User: The target is a protein from Hirschia, annotated as resembling a secreted protein, and the binder is an antibody Fv.

Target, possibly a single domain: MRYSFKAIQRSLVFSTLAAASIFITANAQQLSADQSLTIKRDLAGVLGEVHYIRTLCNGSKDQYWRNFMSDFLKHEAISQQRKSLFTAAFNRGYKFQSQRLSRCDSKVAILEVTLASKGRRMAESIAAQYMN

Starting Fv: VH: DVQLQESGPSLVKPSQTLSLTCSVTGDSVSFDFWSWIRKFPGNRLEYMGYVHIEGVTSYNPSLKSRISITRDTSKNQYYLDLNSVTTEDTATYYCANGWLEYWGQGTLVTVSA VL: DIVLTQSPATLSVTPGNSVSLSCRASQSVGSNLHWYQQKSHESPRLLIKAASTLESGIPSRFSGSGSGTDFTLSINSVETEDFGMYFCQQDSTLPDTFGGGTKLEIK

Here is the predicted structure of the unmutated complex.
Amino acid sequence: MRYSFKAIQRSLVFSTLAAASIFITANAQQLSADQSLTIKRDLAGVLGEVHYIRTLCNGSKDQYWRNFMSDFLKHEAISQQRKSLFTAAFNRGYKFQSQRLSRCDSKVAILEVTLASKGRRMAESIAAQYMN
Amino acid sequence: DVQLQESGPSLVKPSQTLSLTCSVTGDSVSFDFWSWIRKFPGNRLEYMGYVHIEGVTSYNPSLKSRISITRDTSKNQYYLDLNSVTTEDTATYYCANGWLEYWGQGTLVTVSA
Amino acid sequence: DIVLTQSPATLSVTPGNSVSLSCRASQSVGSNLHWYQQKSHESPRLLIKAASTLESGIPSRFSGSGSGTDFTLSINSVETEDFGMYFCQQDSTLPDTFGGGTKLEIK
Repeated sequence: MRYSFKAIQRSLVFSTLAAASIFITANAQQLSADQSLTIKRDLAGVLGEVHYIRTLCNGSKDQYWRNFMSDFLKHEAISQQRKSLFTAAFNRGYKFQSQRLSRCDSKVAILEVTLASKGRRMAESIAAQYMN
Repeated sequence: DVQLQESGPSLVKPSQTLSLTCSVTGDSVSFDFWSWIRKFPGNRLEYMGYVHIEGVTSYNPSLKSRISITRDTSKNQYYLDLNSVTTEDTATYYCANGWLEYWGQGTLVTVSA
Repeated sequence: DIVLTQSPATLSVTPGNSVSLSCRASQSVGSNLHWYQQKSHESPRLLIKAASTLESGIPSRFSGSGSGTDFTLSINSVETEDFGMYFCQQDSTLPDTFGGGTKLEIK
């Protein structure tokens, strides 16, 4: 079974984050700085998790989620401190799944889809603070 | 070591809901996928479904309208609810992890009037 | 659903002899085929995972082979504790399915 979540996730996050770099606004529903940073760090962690799963199921040449993470860092890691924070979260997510998942089966494939949806919701929450 | 143990009623009347609990003790192997399996008279095994600690479920289509698998990670327990049972649901019920490496002892549930 | 067909249904053997059990899948499961033993009044016990990987604590007289649709469990020099039911199981495609079993019994 092929999985096909990548186009929706990539388009939503990249498009939204690039646009947001031009326009930063406060609104009544704006996340606090700590809440926003926490969601971004958690998204980086989810990207690490789905990256492990993707390589487990499709082989180490499948770099889709790591490439997504690279673009995420480009747009959201505006300092070395943030870059380090998000990279550490990605690596922890990868390691977390690598310690638990040793082979690909149907349950693991569904887990990738579910985690990608969780990541998409986080990305939408991040994008909302730029789109208002 | 990981240990799993089923608990719940051994006798259920037709049309009622069969509810079982799996209690898990031991190390971190128990943190990902949690499965229910049953064995009918005549040695036929049926995979019923699973729940993942993140809440993902998947159910055997033969049961999908009747089955619910839930978990309480704070108690290290997960649960099977099977609605509207008939005598054909008489089986030994097992809990197991997602790769079916660790199994509970099994509990015989009889459905009869 | 993927149907797993085990043969023979019953296999009678004198302890000390070697046997092979067959599991055939209705479509490819890759290497996602696993073997279990179940003795009377016990829970299933994982023997072989992923077609050929011996589970920790299982005697080396057990081995598995195959991929795709045709799989074999081999027991070299059957011992008296080996009698019981043997099941194959696939988890390549939901729902997971089990074979009908092979009963290994004393001749």

Where is the site?

Advisor: It spans target residues Phe96 to Lys118: two helical stretches and the loop between them, Leu101 to Asp105. Numbering is sequential along each chain, with binder residues marked VH or VL. All structures and binding outcomes here are computed, not measured.

User: VL Asn32 hydrogen-bonds to target Cys104's backbone. VL Asp91 salt-bridges Arg103, lies against Asp105 and hydrogen-bonds to Ser106. True or false: with Asn32 to Gly and Asp91 to Glu, predicted binding falls below the starting design's.

Advisor: True, far below. No reliable pose emerges, and neither mutation can be blamed individually.

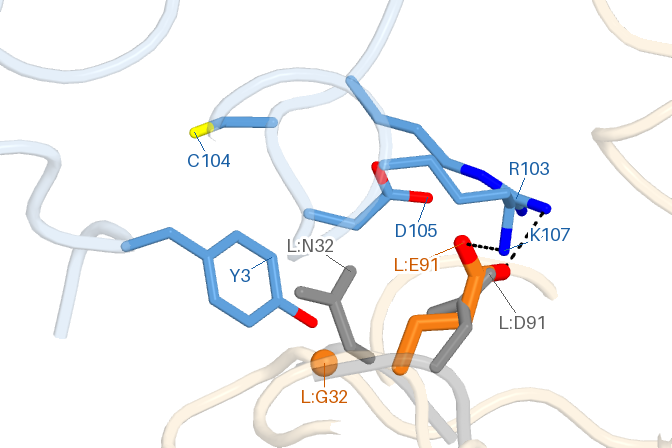
VL Asn32 to Gly and Asp91 to Glu near target Arg103, Cys104 and Asp105 (old side chains gray, new orange, target blue). Only one of the repeated predictions is pictured each time, with dashes for its possible hydrogen bonds; the text goes by what most predictions agree on, which may be fewer bonds.

User: Is VL Asp91 to Trp, alone, predicted to be better, worse or the same?

Advisor: Far worse, with no dependable pose. Trp cannot form the Arg103 salt bridge and probably crowds the loop.

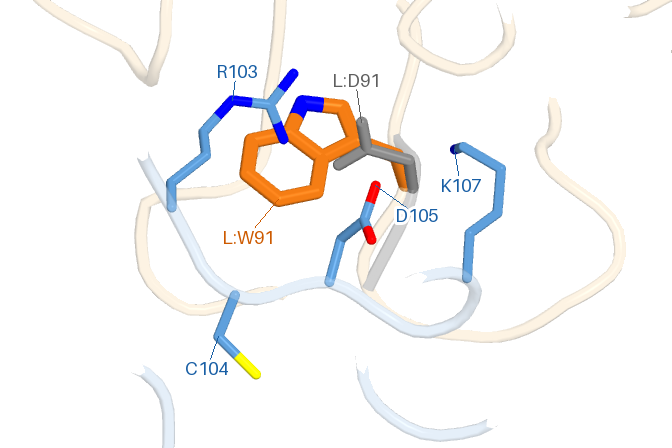
VL Asp91 to Trp, overlaid on the earlier pose, near target Arg103 and Asp105.

User: VL Ser92 grazes target Ser106. Does Ser92 to Thr outperform the running best in predicted binding?

Advisor: No, they perform alike. The contact stays marginal, so the extra methyl apparently matters little.

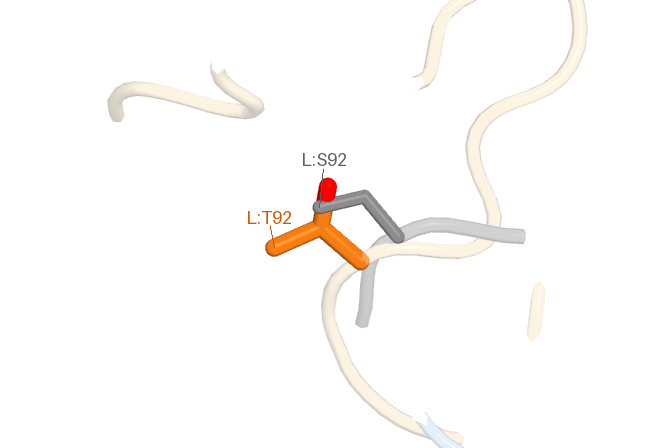
VL Ser92 to Thr, with no target residue close enough to draw.

User: VH Trp99, in CDR-H3, rests on target Leu101 and Arg103 and hydrogen-bonds to Asp105. Does Trp99 to Tyr reduce predicted affinity?

Advisor: No, it rises greatly, making this the running best. Tyr keeps the packing and hydrogen-bonds to the Ser102 and Arg103 backbone instead, while VH Phe31 gains contact with Phe96 and Arg100. A smaller ring with a hydroxyl seems to fit the loop better.

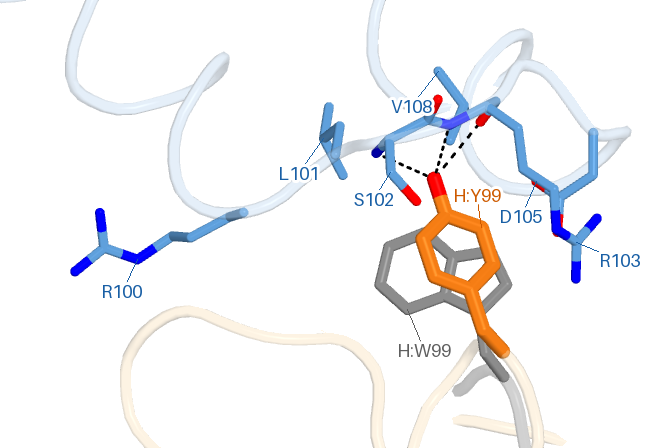
VH Trp99 to Tyr beside target Leu101, Ser102 and Arg103.

User: VH Asp32 salt-bridges target Arg100. Does Asp32 to Arg retain, exceed or fall short of the running best's predicted binding?

Advisor: It exceeds it and is carried forward. Arg now sits near a like charge, VH Phe31 leaves Arg100, and VH Glu54 gains packing on Thr114. These contacts don't readily explain the improvement.

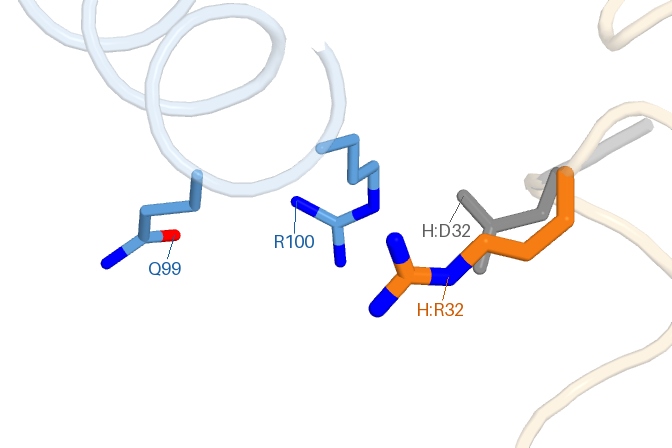
VH Asp32 to Arg near target Gln99 and Arg100.

User: VL Thr93 brushes target Arg2 and Ser106. True or false: Thr93 to Lys weakens predicted binding.

Advisor: False; it holds about level. Lys only skims Ser106, probably too peripheral for its charge to count.

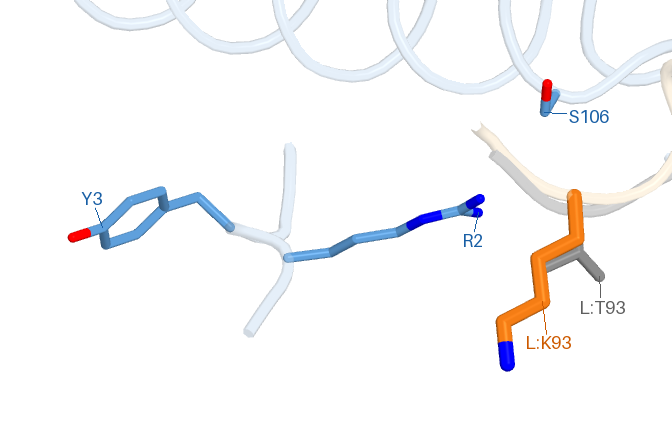
VL Thr93 to Lys near target Arg2 and Ser106.

User: VH Glu54 lies against target Thr114 and Leu115 and salt-bridges Lys118. Is Glu54 to Trp predicted to be better, worse or the same?

Advisor: Far worse, without a credible pose. Losing the charge pair, adding bulk against the helix, or both could be responsible.

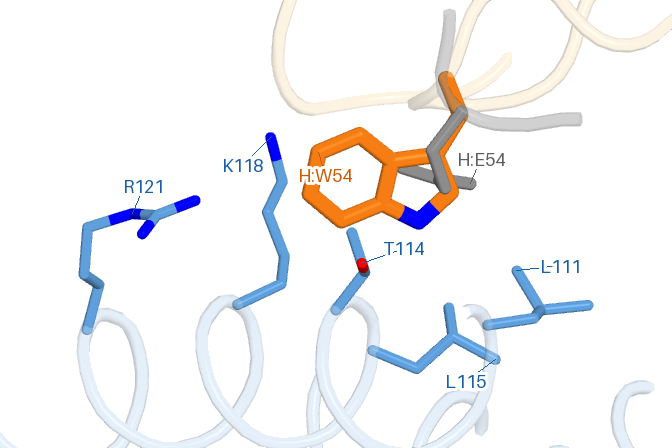
VH Glu54 to Trp near target Thr114, Leu115 and Lys118.

User: VH Gly98 lightly touches target Lys107. Is Gly98 to Gln predicted to outperform the running best?

Advisor: No, they are comparable. Gln grazes Arg100, Leu101, Lys107 and Val108, but VH Tyr99 loses packing on Leu101 and Val108, as does VH Glu54 on Thr114. Gains and losses may cancel, and Gly stays.

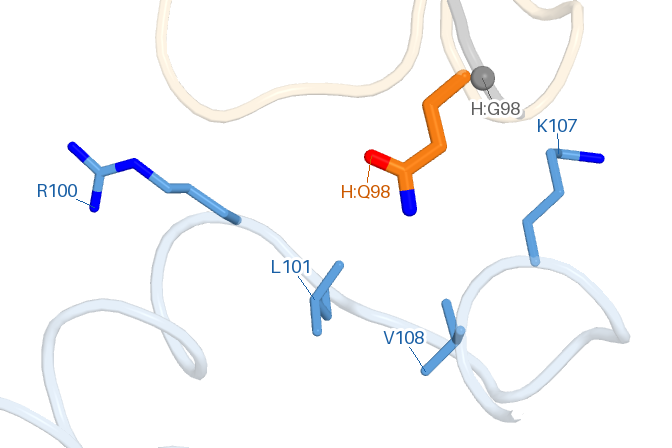
VH Gly98 to Gln among target Arg100, Leu101, Lys107 and Val108.

User: VH Tyr50 presses against target Lys107. Does Tyr50 to Lys reduce predicted affinity?

Advisor: Yes, sharply. The Fv docks differently, with Lys against Phe96 and near Arg92. An aromatic ring can cushion Lys107's long side chain, whereas another lysine would likely repel it.

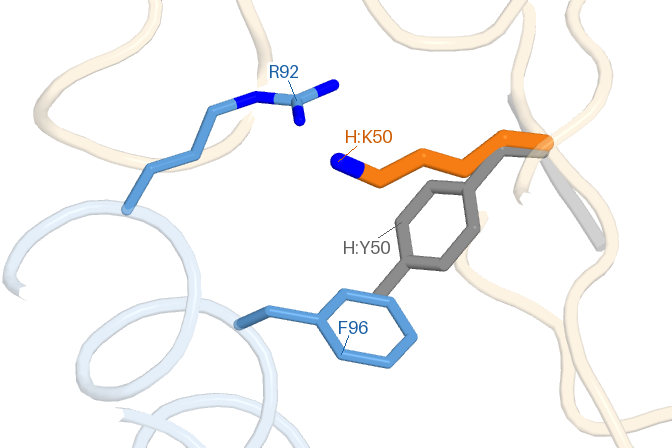
VH Tyr50 to Lys, designs superimposed, near target Arg92 and Phe96.

User: VH Tyr99 contacts target Leu101, Arg103 and Val108 and hydrogen-bonds to the loop backbone. Does Tyr99 to Trp retain, exceed or fall short of the current predicted binding?

Advisor: It falls far short. The pose changes, putting Trp against Arg41, Ala89 and Arg92, with a hydrogen bond to Asp42. Trp occupied the original site in the starting design, so VH Arg32 may make it harder to accommodate.

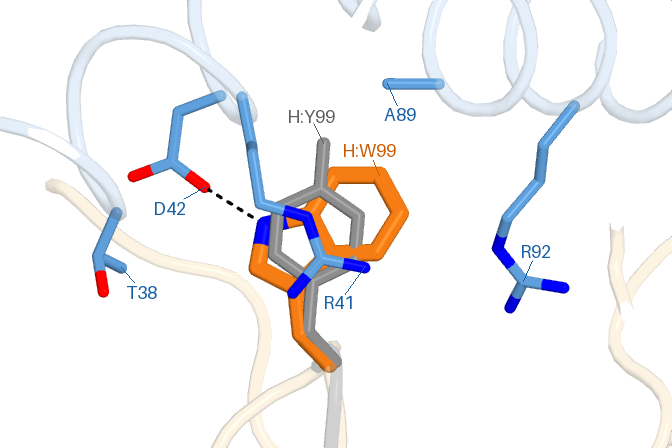
VH Tyr99 to Trp, designs superimposed, near target Arg41, Asp42, Ala89 and Arg92.

User: VL Leu94 leans on target Arg2 and Ser106, and its backbone hydrogen-bonds to Arg2. True or false: Leu94 to Tyr weakens predicted binding.

Advisor: True. Tyr gives up those contacts and rests on Lys107, suggesting the ring fits this spot less well than leucine.

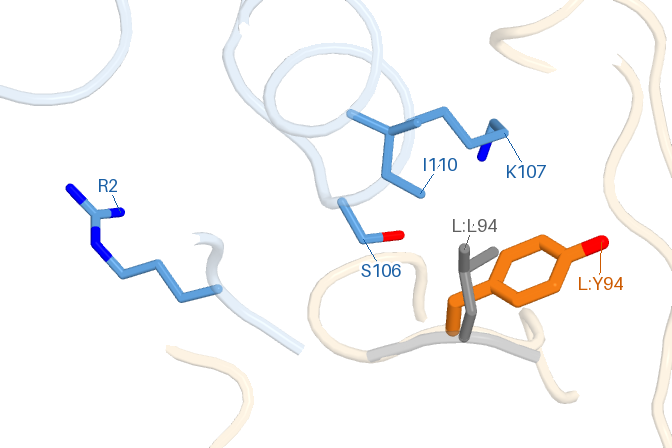
VL Leu94 to Tyr near target Arg2, Ser106 and Lys107.

User: VL Asn32 now only skims target Arg103, Cys104 and Asp105. Is Asn32 to Val predicted to be better, worse or the same?

Advisor: Worse. The Fv relocates, placing Val against Ser84, Leu85 and Ala88. A branched, nonpolar side chain may be a poor neighbor for the charged loop.

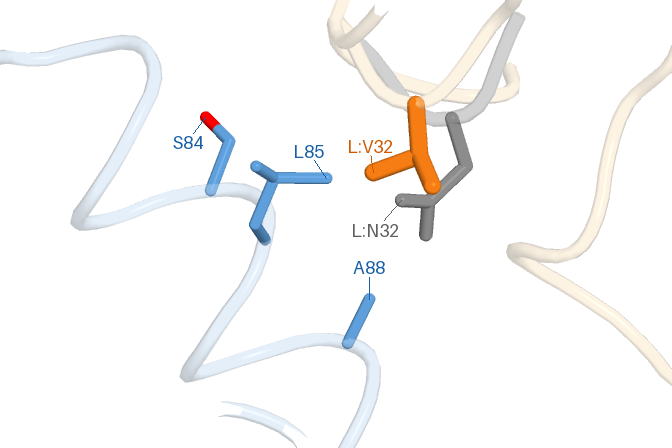
VL Asn32 to Val, designs superimposed, near target Ser84, Leu85 and Ala88.

User: Does VL Thr93 to Ala, at the position brushing target Arg2 and Ser106, outperform the running best in predicted binding?

Advisor: No, they come out alike. Ala grazes Ser106, and VH Phe31 regains Arg100. Threonine's hydroxyl seems dispensable.

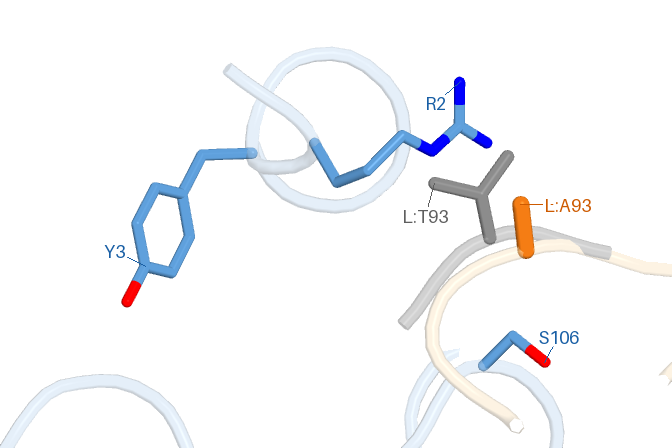
VL Thr93 to Ala near target Arg2 and Ser106.

User: Does VH Tyr99 to Met, replacing the ring against the target loop, reduce predicted affinity?

Advisor: Yes, greatly. Met keeps only the Arg103 packing, although VL Asn32 gains a hydrogen bond to that arginine. Since Trp also trails Tyr, the combination of ring size and hydroxyl probably matters.

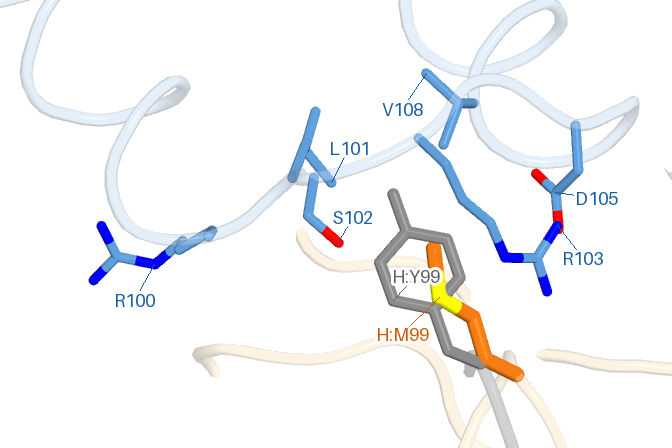
VH Tyr99 to Met beside target Leu101, Arg103 and Val108.

User: Does VL Asn32 to Glu, at the edge of the target loop, retain, exceed or fall short of the current predicted binding?

Advisor: It falls far short, with no trustworthy pose. Glu may be repelled by Asp105. Taken with Val, this suggests a preference for something small, polar and neutral.

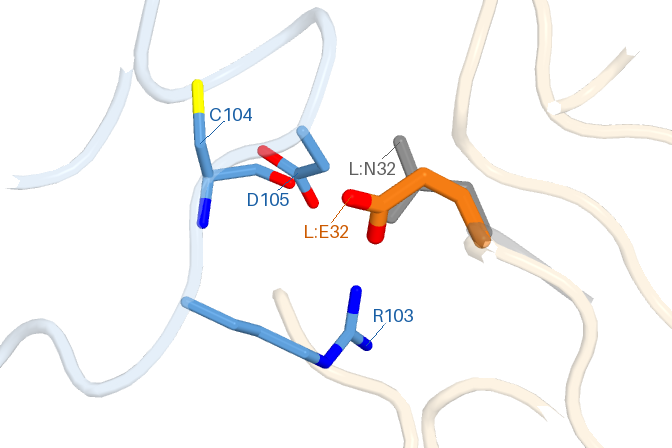
VL Asn32 to Glu, overlaid on the earlier pose, near target Arg103, Cys104 and Asp105.

User: True or false: VL Thr93 to Ser, trimming a methyl near target Arg2 and Ser106, weakens predicted binding.

Advisor: False; it is about unchanged. Like Lys and Ala, Ser just grazes Ser106, so Thr stays.

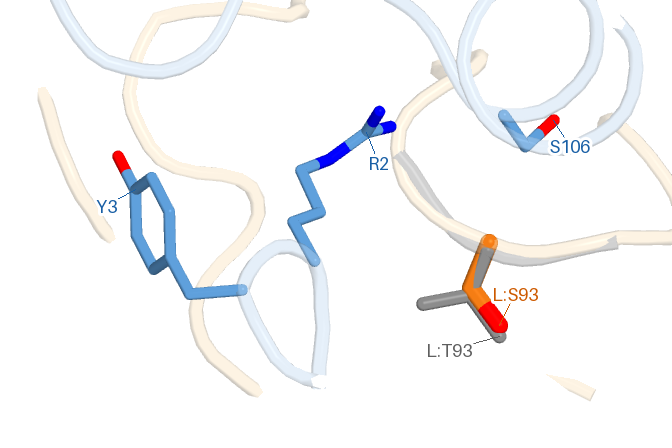
VL Thr93 to Ser near target Arg2 and Ser106.

User: VH His52 contacts target Leu111 and Thr114, hydrogen-bonding to the latter, and VL Asp96 salt-bridges Lys107. Is His52 to Asp with Asp96 to Glu predicted to be better, worse or the same?

Advisor: Better, and both are kept. Asp52 hardly reaches Leu111 and Thr114, Glu96 keeps the salt bridge while approaching the like-charged Asp105, and VL Leu94 gains packing on Ile110. The contacts offer no clear explanation, and neither mutation can be credited alone.

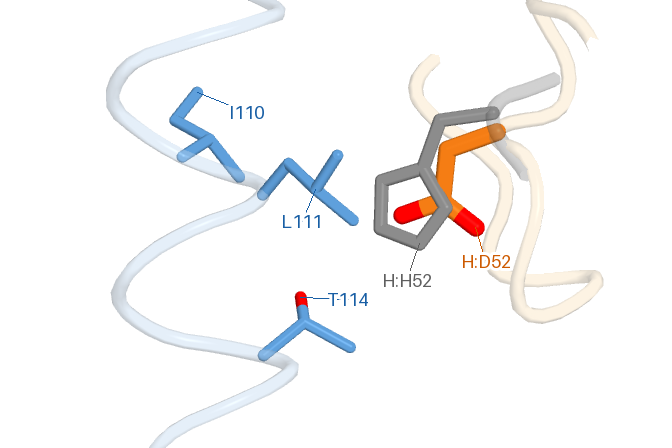
VH His52 to Asp near target Ile110, Leu111 and Thr114.

User: Which design is best overall?

Advisor: That one, with VH Arg32, Asp52 and Tyr99 and VL Glu96. Its modelled interface is confident, and its predicted binding far exceeds the starting design's.

Final Fv: VH: DVQLQESGPSLVKPSQTLSLTCSVTGDSVSFRFWSWIRKFPGNRLEYMGYVDIEGVTSYNPSLKSRISITRDTSKNQYYLDLNSVTTEDTATYYCANGYLEYWGQGTLVTVSA VL: DIVLTQSPATLSVTPGNSVSLSCRASQSVGSNLHWYQQKSHESPRLLIKAASTLESGIPSRFSGSGSGTDFTLSINSVETEDFGMYFCQQDSTLPETFGGGTKLEIK

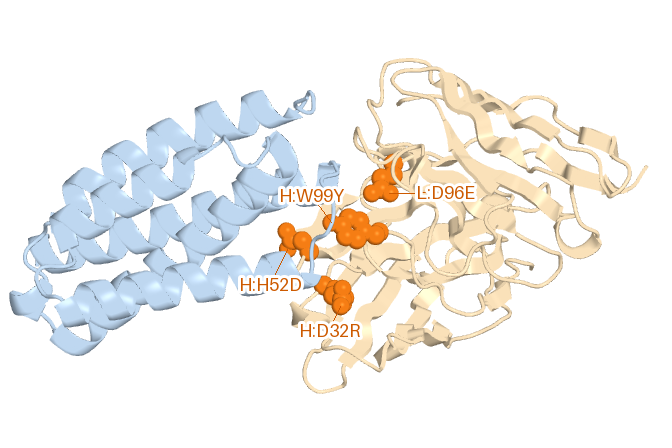
The final complex, target pale blue and binder pale orange, with mutated side chains as orange spheres.

User: What does this target want from a binder?

Advisor: The predictions favor Tyr at VH 99, packing on the target loop and hydrogen-bonding to its backbone. They also favor acids facing the target's basic residues: VL Asp91 at Arg103, VH Glu54 at Lys118, and VL Glu96 at Lys107, which VH Tyr50's ring also supports. VH Arg32 helps despite neighboring Arg100, and VH Asp52 is supported only alongside VL Glu96.

VL 94 prefers Leu, against Ser106 and Ile110, and VL 32 prefers the small, neutral Asn. VH Phe31, Phe33 and Ile53 cover the target's hydrophobic Phe96, Leu101 and Leu111, though none is varied here. VL 92, VL 93 and VH 98 tolerate the mutations tried, without gain.

The predictions argue against Trp at VL 91 or VH 54, Trp or Met at VH 99, Lys at VH 50, Tyr at VL 94, and Val or Glu at VL 32.